# Designing a nanobody against YhbY

The target is YhbY, an RNA-binding protein involved in ribosome assembly, here from Eubacteriales. The site combines a helix near the start of the chain with the loops and short helix near its end.

Target sequence: MAINGNQRAYLRAEANSLDSLLHIGKDDVNENIITELDNLLRTRELVKVTVLKTNTTPIKELANDLAEKTAADIVQVIGRKFVLYKFSEELAKKGKTIYNL

Starting nanobody: QVQLQESGGGLEQPGGSLRLSCATSGVPFSRSNMGWYRQAPGKQRELVATFLFMGRTVYADFVEGRFTISRDNAKNTVYLQMNGLRPEDTAVYYCHARTRIIATGEVLDYWGQGTQVTVSS

The two are predicted to dock like this:
Amino acid sequence: MAINGNQRAYLRAEANSLDSLLHIGKDDVNENIITELDNLLRTRELVKVTVLKTNTTPIKELANDLAEKTAADIVQVIGRKFVLYKFSEELAKKGKTIYNL
Amino acid sequence: QVQLQESGGGLEQPGGSLRLSCATSGVPFSRSNMGWYRQAPGKQRELVATFLFMGRTVYADFVEGRFTISRDNAKNTVYLQMNGLRPEDTAVYYCHARTRIIATGEVLDYWGQGTQVTVSS
Repeated sequence: MAINGNQRAYLRAEANSLDSLLHIGKDDVNENIITELDNLLRTRELVKVTVLKTNTTPIKELANDLAEKTAADIVQVIGRKFVLYKFSEELAKKGKTIYNL
Repeated sequence: QVQLQESGGGLEQPGGSLRLSCATSGVPFSRSNMGWYRQAPGKQRELVATFLFMGRTVYADFVEGRFTISRDNAKNTVYLQMNGLRPEDTAVYYCHARTRIIATGEVLDYWGQGTQVTVSS
């Protein structure tokens, strides 16, 4: 389910205090990065990613590519960072969602 | 001080209906996930349904479309409409609130005292 504007605004506020949990270097996106991002989204829901200067792919293209491959929503793209959100059914079924969505 | 007060439990026949209510005070209701858990004798407390504050609802698989969670923000009250009741639904039902504090990242869980639902066989 895609997030709406109110949900995105809420998530942007939450993301302000996040540290990056994933850094993407000079190599293109690979299965290891996708698997790690899937795991982070499943357990953290909201994940900030930093793209190191050694990666020449436009940041928005990387964000779109990873969002599609993980079925996540893009919350924010600023500078060389982007934030993804994915609803975690695992956490939700336990009543333990982290963010109020 | 936070209070969650359940009501609406009772004795019903199989196939019958009950509507549980949970009136809250001291909860930032419009920014909290509100839900219902249940605990049958000898079993662990389990999620029944939750209403996430931005509108998503989540139901346990065993609900099978029989229960509907709803909320009234003006009354700070969450409801569970229970239809098609079965003896297996017999349990104490607890109201639950989950709030995340943006400034600190702290997650707070609040529980009601529970209301008994009994479905005769």

All structures and outcomes described here come from computation, and none has been measured. Residues are numbered sequentially along each chain, without an antibody numbering scheme. Each step changes the nanobody, starting from the running best, and is compared with it.

## CDR2 and CDR1 beside the target's tail

### What does Leu52Tyr do in CDR2?

It is predicted to be helpful, and the variant becomes the running best. The leucine rests against target Phe87 and Leu101. Tyrosine keeps both contacts and also reaches target Thr97, packing against it and forming a hydrogen bond. Nearby, binder Asn33 switches its hydrogen bond from Thr97 to target Asn100. A ring tipped with a hydroxyl probably suits this spot, where hydrophobic side chains lie next to a polar one.

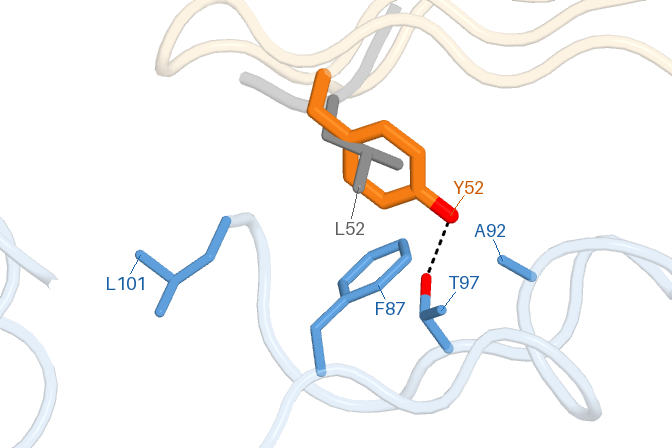
Leu52Tyr beside target Phe87, Ala92, Thr97 and Leu101, with the old side chain in gray, the new one in orange and target residues in blue. In every panel, a dashed line is a polar contact in that particular model; the description keeps to bonds found in a majority of the models.

### How does Ser32Lys in CDR1 fare?

It is predicted to be harmless but brings no gain, so the serine stays. Serine has no lasting contact with the target, and the longer lysine only grazes target Asn100. Binder Ile102 also loses its contact with target Ala13. The added charge appears to find no useful partner.

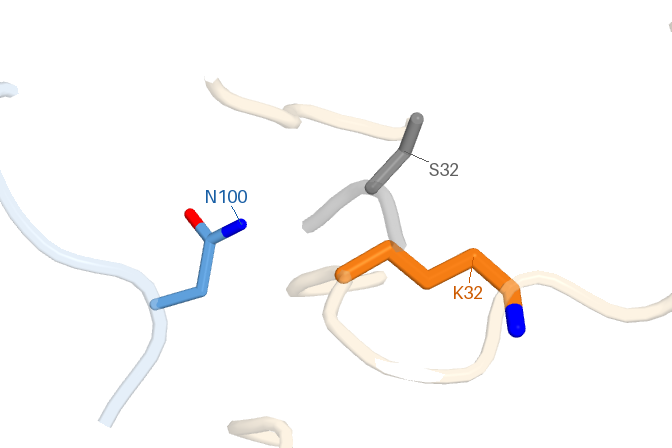
Ser32Lys near target Asn100.

## CDR3 and its neighbors along the tail

### What follows from Arg98Ala/Thr99Ile in CDR3?

The pair underperforms badly in silico and is dropped. In the running best, binder Arg98 brushes target Gly95, Thr97 and Asn100, while binder Thr99 just reaches Asn100. The variant cannot be placed reliably on the target. Both substitutions remove polar groups beside a polar loop, which may matter, but their effects cannot be separated.

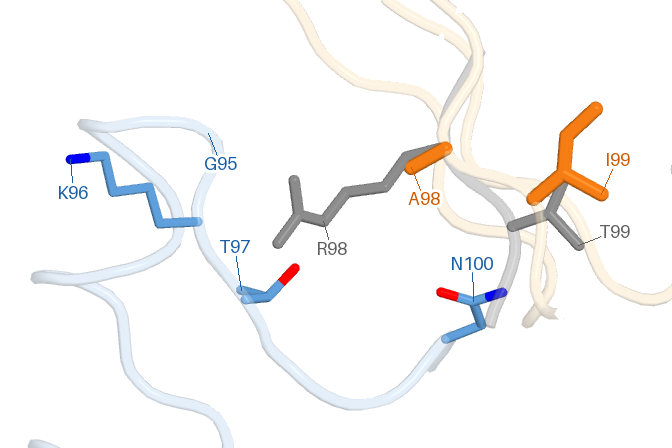
Arg98Ala/Thr99Ile laid onto the earlier design's pose, with target Gly95, Lys96, Thr97 and Asn100.

### What is the effect of Arg100Lys?

It is inferior by the score, and the arginine stays. Binder Arg100 forms a salt bridge with target Glu14 and lies against Ile98 and Tyr99, touching both the early helix and the tail. With lysine, the binding mode becomes uncertain. Positive charge alone therefore seems insufficient: arginine's flat guanidinium group may be better at pairing with a carboxylate while resting against neighboring side chains.

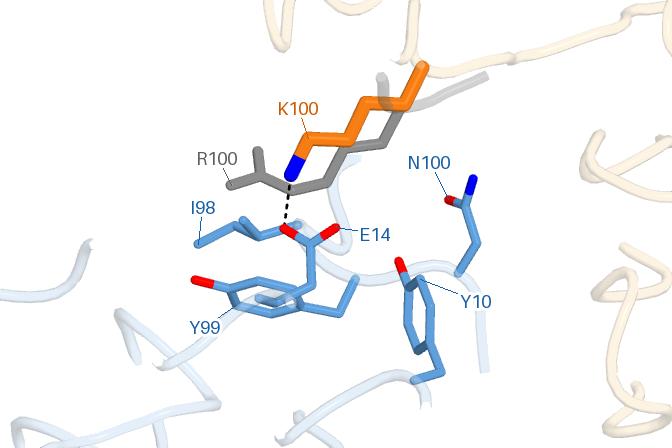
Arg100Lys with target Tyr10, Glu14, Ile98, Tyr99 and Asn100.

### How does Phe53Leu/Arg98Glu, spanning CDR2 and CDR3, compare?

It is predicted to be very harmful and is not kept. Binder Phe53 sits against target Asn100, and Arg98 lightly touches the loop around target Thr97. No dependable pose emerges for the variant. Glutamate might seem a good match for nearby target Lys96, but this pair shows no benefit from the charge reversal. Either substitution could be responsible for the loss.

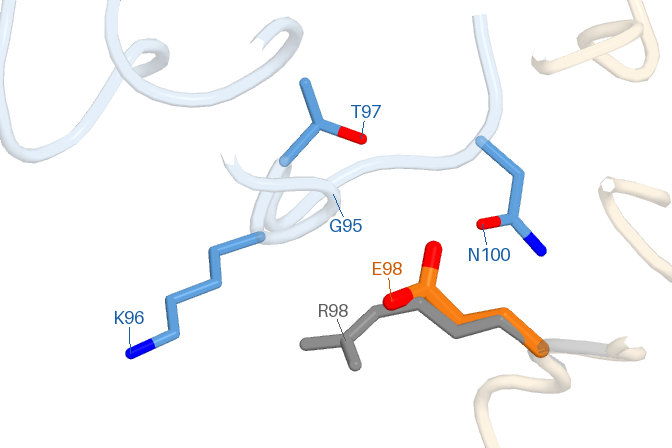
Arg98Glu laid onto the earlier design's pose, near target Gly95, Lys96, Thr97 and Asn100.

## CDR1 and CDR2 around the target's last residues

### What happens with Asn33Tyr in CDR1?

The variant is far inferior by the score, so Asn33 remains. This small amide lies against target Asn100 and hydrogen-bonds to it. With tyrosine, the model finds no convincing arrangement of the two proteins. The ring is plausibly too bulky for a position so close to the tail.

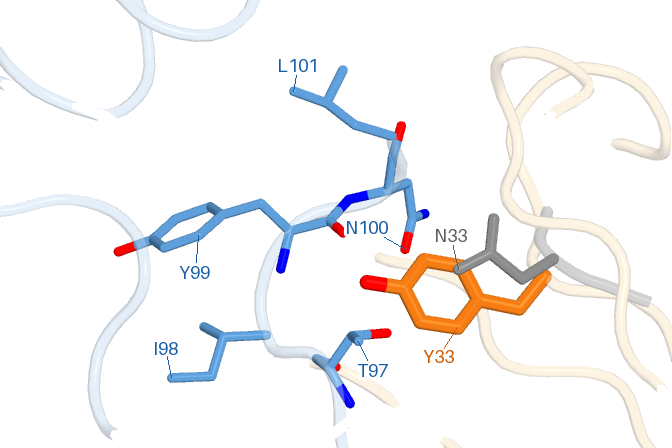
Asn33Tyr laid onto the earlier design's pose, beside target residues Thr97 through Leu101.

### Where does Met54His/Arg98Trp lead?

It underperforms by a wide margin in silico and is set aside. Binder Met54 contacts target Gln7 and Leu101, and Arg98 skims the tail. The variant's position on the target is unresolved. Histidine puts a more polar group next to a leucine, and tryptophan replaces a flexible, charged chain with a rigid ring system. Either or both could be unfavorable.

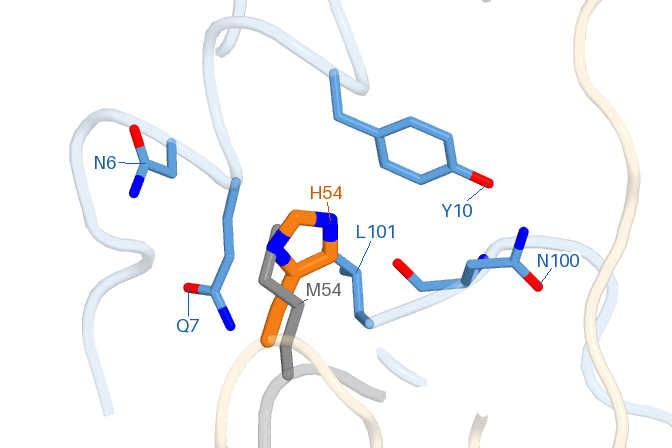
Met54His with target Asn6, Gln7, Tyr10, Asn100 and Leu101.

### What does Arg56Lys do in CDR2?

It is predicted to be strongly harmful, and Arg56 is retained. The arginine packs against target Phe87, whereas the lysine variant has no trustworthy pose. Since the charge is unchanged, shape and reach are the likelier explanation. A guanidinium group can lie against an aromatic ring over a broader area than lysine's amine can.

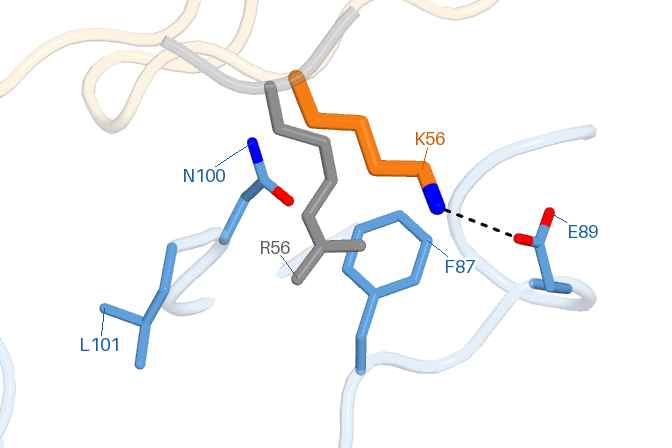
Arg56Lys with target Phe87, Glu89, Asn100 and Leu101.

### How does Ser32Thr in CDR1 turn out?

It underperforms in silico and is not adopted. Neither serine nor threonine holds a steady contact with the target, although binder Val58 loses its packing against target Phe87. The contacts do not really explain the result. Lysine is tolerated here, so size alone is an unlikely cause.

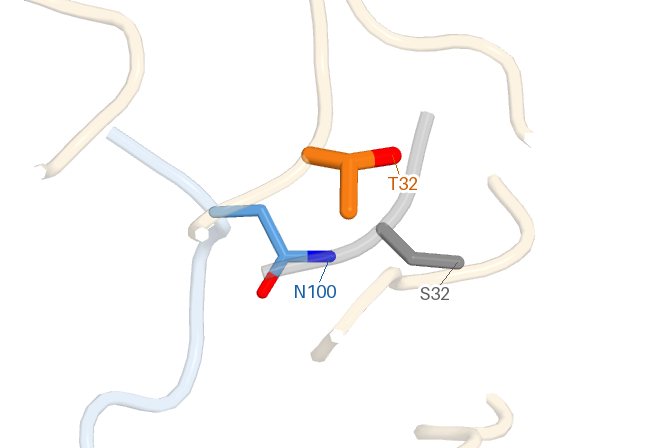
Ser32Thr near target Asn100.

### What comes of Phe53Val/Val107Ile, in CDR2 and CDR3?

The pair is far superior by the score and becomes the running best. Binder Phe53 packs against target Asn100. Valine keeps that contact, adds target Leu101, and forms a main-chain hydrogen bond with Leu101, as does the neighboring binder Met54. In CDR3, Ile107 reaches target Ile98, where the valine had no stable contact.

Binder Tyr52 loses its hydrogen bond to target Thr97, and Asn33 moves from target Asn100 to the backbone of Tyr99. The smaller residue at 53 may let the two backbones approach, while the longer one at 107 adds hydrophobic contact. Neither is tested alone, so the credit belongs to the pair.

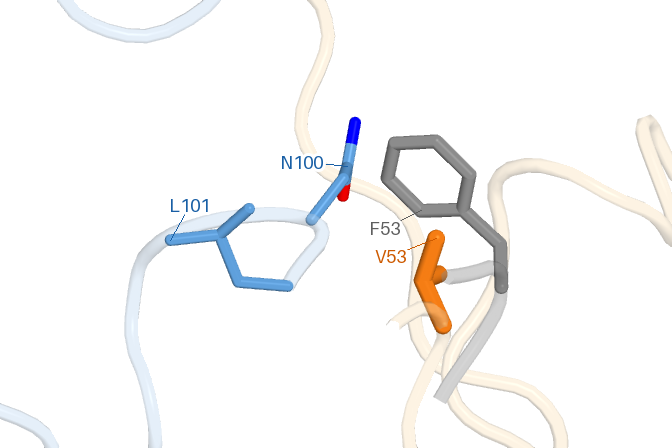
Phe53Val beside target Asn100 and Leu101.

### What is the result of Arg31Asn/Tyr52Pro, in CDR1 and CDR2?

It is predicted to be very harmful and is discarded. Binder residue 31 only grazes target Asn100 in either form. The contacts change more at 52: tyrosine touches target Phe87, Ala92, Thr97 and Leu101, while proline keeps only Leu101. Binder Val53, Met54 and Arg56 also lose packing.

Framework Tyr37 gains hydrogen bonds to the backbone of target Ala92 and Gly95, apparently without making up the difference. Losing the ring at 52 is the likelier cause, though the two substitutions are not separated.

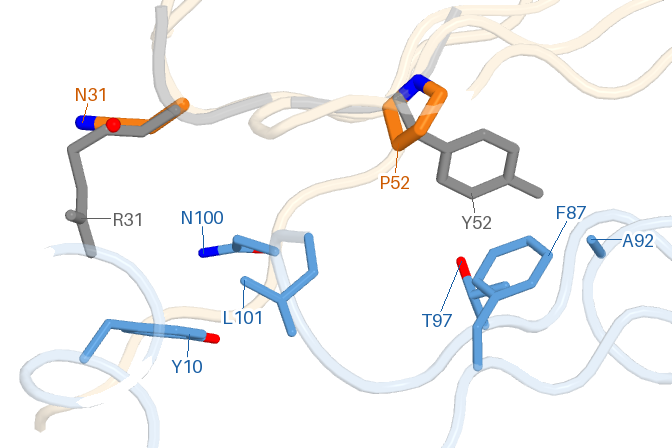
Tyr52Pro and Arg31Asn with target Tyr10, Phe87, Ala92, Thr97, Asn100 and Leu101.

## CDR3 and CDR2, from the tail to the early helix

### How does Arg98Lys fare?

It underperforms sharply in silico, and the running best is unchanged. By now binder Arg98 hydrogen-bonds to the backbone of target Thr97 and packs against Lys96, despite their like charges. Lysine loses these contacts and settles against target Asn100. The backbone bonds from binder Val53 to target Leu101 and from binder Asn33 to target Tyr99 also disappear. In this design, the Thr97 bond may help hold the tail in position for those other contacts.

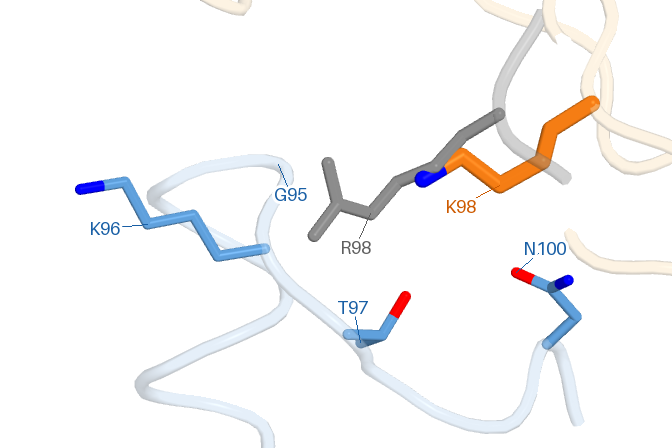
Arg98Lys with target Gly95, Lys96, Thr97 and Asn100.

### What about Arg98Thr?

This variant is far inferior by the score and is also dropped. Threonine makes no lasting contact with the target and is probably too short to reach the Thr97 backbone. Binder Tyr52 loses its packing with Thr97, and Val53 loses its packing with target Asn100. Removing the positive charge beside target Lys96 does not appear to repay these losses.

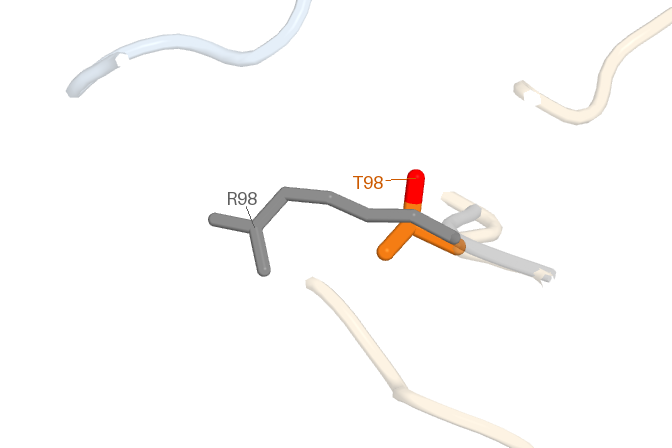
Arg98Thr with the old binder laid onto the new pose, and no target residue close enough to be drawn.

### What does Met54Phe/Arg98Lys do?

It outperforms the running best in silico and takes its place. Binder Met54 touches target Met1, Ile3, Gln7 and Leu101. Phenylalanine keeps the last two and exchanges the others for Asn6, Tyr10 and Asn100, so its ring spans the early helix and the tail.

This time binder Lys98 does hydrogen-bond to the backbone of target Thr97, without crowding Lys96. Binder Tyr52 regains its hydrogen bond to Thr97. The main-chain bond of Val53 shifts from target Leu101 to Asn100, and residue 54 gives up its own to Leu101.

Because Arg98Lys alone is predicted to be very harmful to the same parent, Phe54 accounts for the recovery. Its ring may seat the tail where lysine can reach it. Phe54 is never tried with Arg98, so whether lysine is the better partner remains unknown.

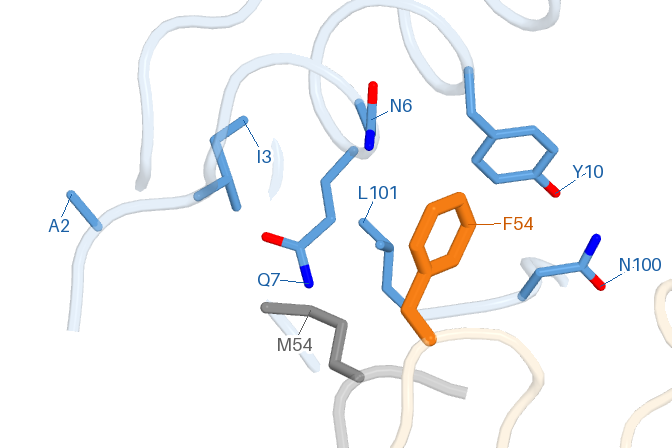
Met54Phe among target Ile3, Asn6, Gln7, Tyr10, Asn100 and Leu101.

### What follows from Arg31Tyr/Arg100Trp, in CDR1 and CDR3?

The pair is predicted to be highly harmful and is not carried forward. Binder Arg31 has only a glancing contact with target Asn100, while Arg100 pairs with target Glu14 and rests on Ile98 and Tyr99. The variant yields no reliable complex. Tryptophan cannot form a salt bridge, making position 100 the stronger suspect, although Tyr31 may contribute.

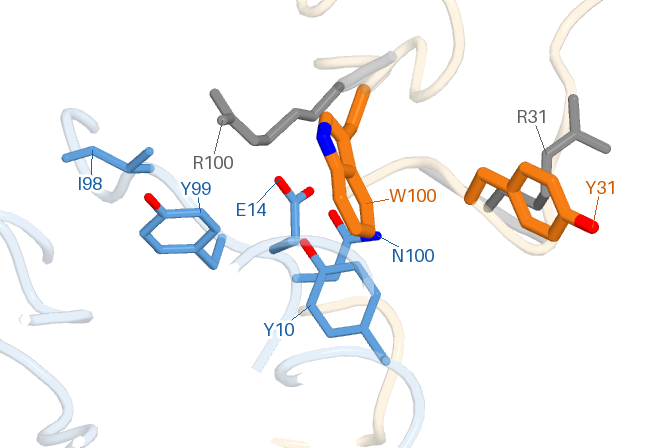
Arg100Trp and Arg31Tyr laid onto the earlier design's pose, with target Tyr10, Glu14, Ile98, Tyr99 and Asn100.

## CDR2 over target Phe87 and Leu101

### How does Tyr52Val/Phe54Trp compare?

It underperforms heavily in silico, so both original rings stay. Binder Tyr52 contacts target Phe87, Thr97, Asn100 and Leu101, while Phe54 lies between the early helix and the tail. The variant cannot be positioned with any certainty. Valine lacks tyrosine's reach and hydroxyl, and tryptophan may overfill the space at 54, but the pair does not show which matters more.

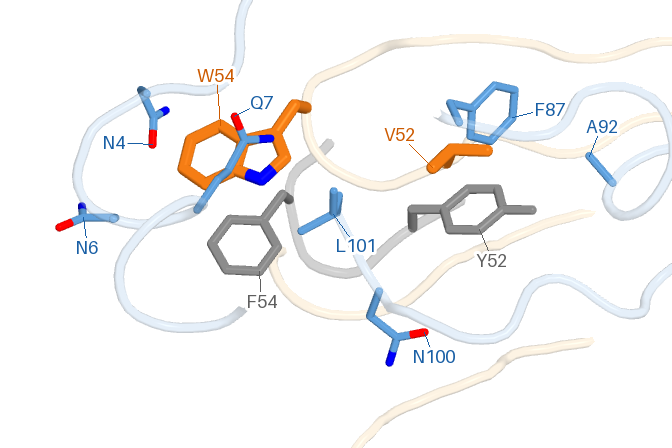
Phe54Trp and Tyr52Val with target Asn6, Gln7, Phe87, Ala92, Asn100 and Leu101.

### What is the effect of Tyr52Trp/Tyr59Trp?

The variant is much inferior by the score and is left behind. Binder Tyr52 hydrogen-bonds to target Thr97, and Tyr59 makes a backbone hydrogen bond with target Lys93. With both replaced, no clear binding mode remains. A backbone bond could in principle survive a new side chain, so the extra bulk and missing hydroxyl at 52 seem the likelier problem. Trp59 cannot be ruled out.

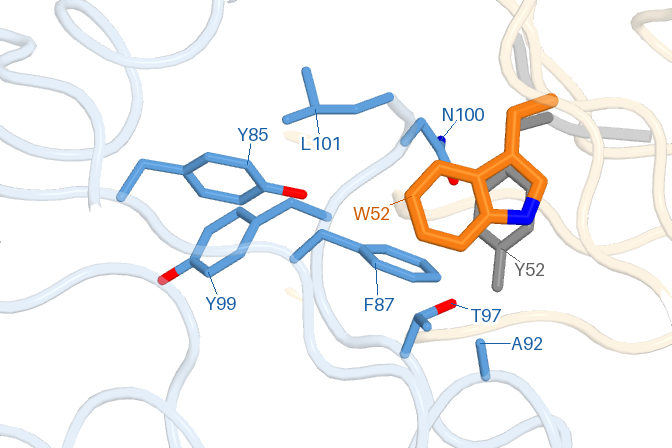
Tyr52Trp with target Tyr85, Phe87, Ala92, Thr97, Asn100 and Leu101.

### How does Tyr52Thr/Arg56Val turn out?

It is predicted to be severely harmful, and the running best stands. Both original binder residues pack against target Phe87. Tyr52 also hydrogen-bonds to target Thr97, and Arg56 to the backbone of target Leu101. The variant has no credible pose. Threonine keeps a hydroxyl but on a much shorter side chain, and valine offers no polar group, so together they probably leave this patch poorly covered.

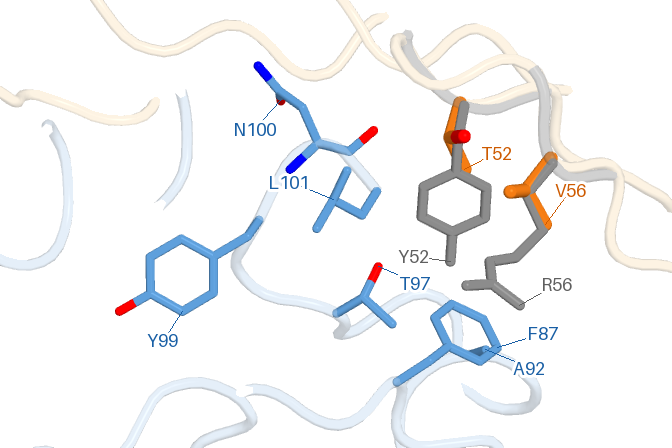
Tyr52Thr/Arg56Val laid onto the earlier design's pose, with target Phe87, Ala92, Thr97, Asn100 and Leu101.

## What this target wants from a binder

The best design overall comes from the Met54Phe/Arg98Lys step and carries Leu52Tyr/Phe53Val/Met54Phe/Arg98Lys/Val107Ile. It is far superior to the starting nanobody by the score, and its interface is predicted with confidence.

Final nanobody: QVQLQESGGGLEQPGGSLRLSCATSGVPFSRSNMGWYRQAPGKQRELVATFYVFGRTVYADFVEGRFTISRDNAKNTVYLQMNGLRPEDTAVYYCHAKTRIIATGEILDYWGQGTQVTVSS

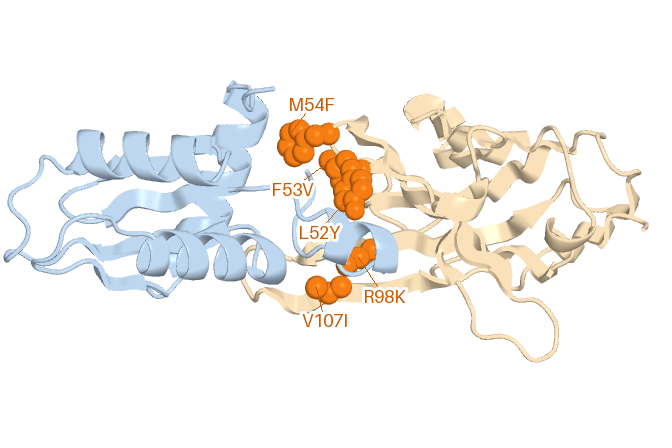
The whole final complex, with the target in pale blue, the binder in pale orange and the side chains that differ from the start as orange spheres.

The predictions favor a binder that holds the target's tail against the early helix, with CDR2 doing much of the work. They favor tyrosine at 52 to cover target Phe87 and Leu101 and bond to Thr97, and phenylalanine at 54 to span Tyr10 and the tail. Arginine at 56 contacts Phe87 and the Leu101 backbone. A compact valine at 53 lies backbone to backbone with the tail and is favored together with Ile107.

In CDR3, the predictions favor Arg100 opposite target Glu14 and a long hydrogen-bond donor at 98 that reaches the Thr97 backbone. Lysine serves there only alongside Phe54. Binder Ile102 covers target Tyr10, Ala13 and Glu14. At the other edge, binder Val58 rests on target Phe87 and Ala92, while Leu47, Tyr59 and Asp61 meet target Lys93, the aspartate through a salt bridge.

The predictions argue against lysine at 56 or 100, tyrosine at 33, and threonine at 32 or 98. Every variant that replaces Tyr52 also fares badly, though each carries a second substitution. At this site, keeping a residue's charge is often not enough, and a side chain's value can depend on what sits elsewhere along the tail.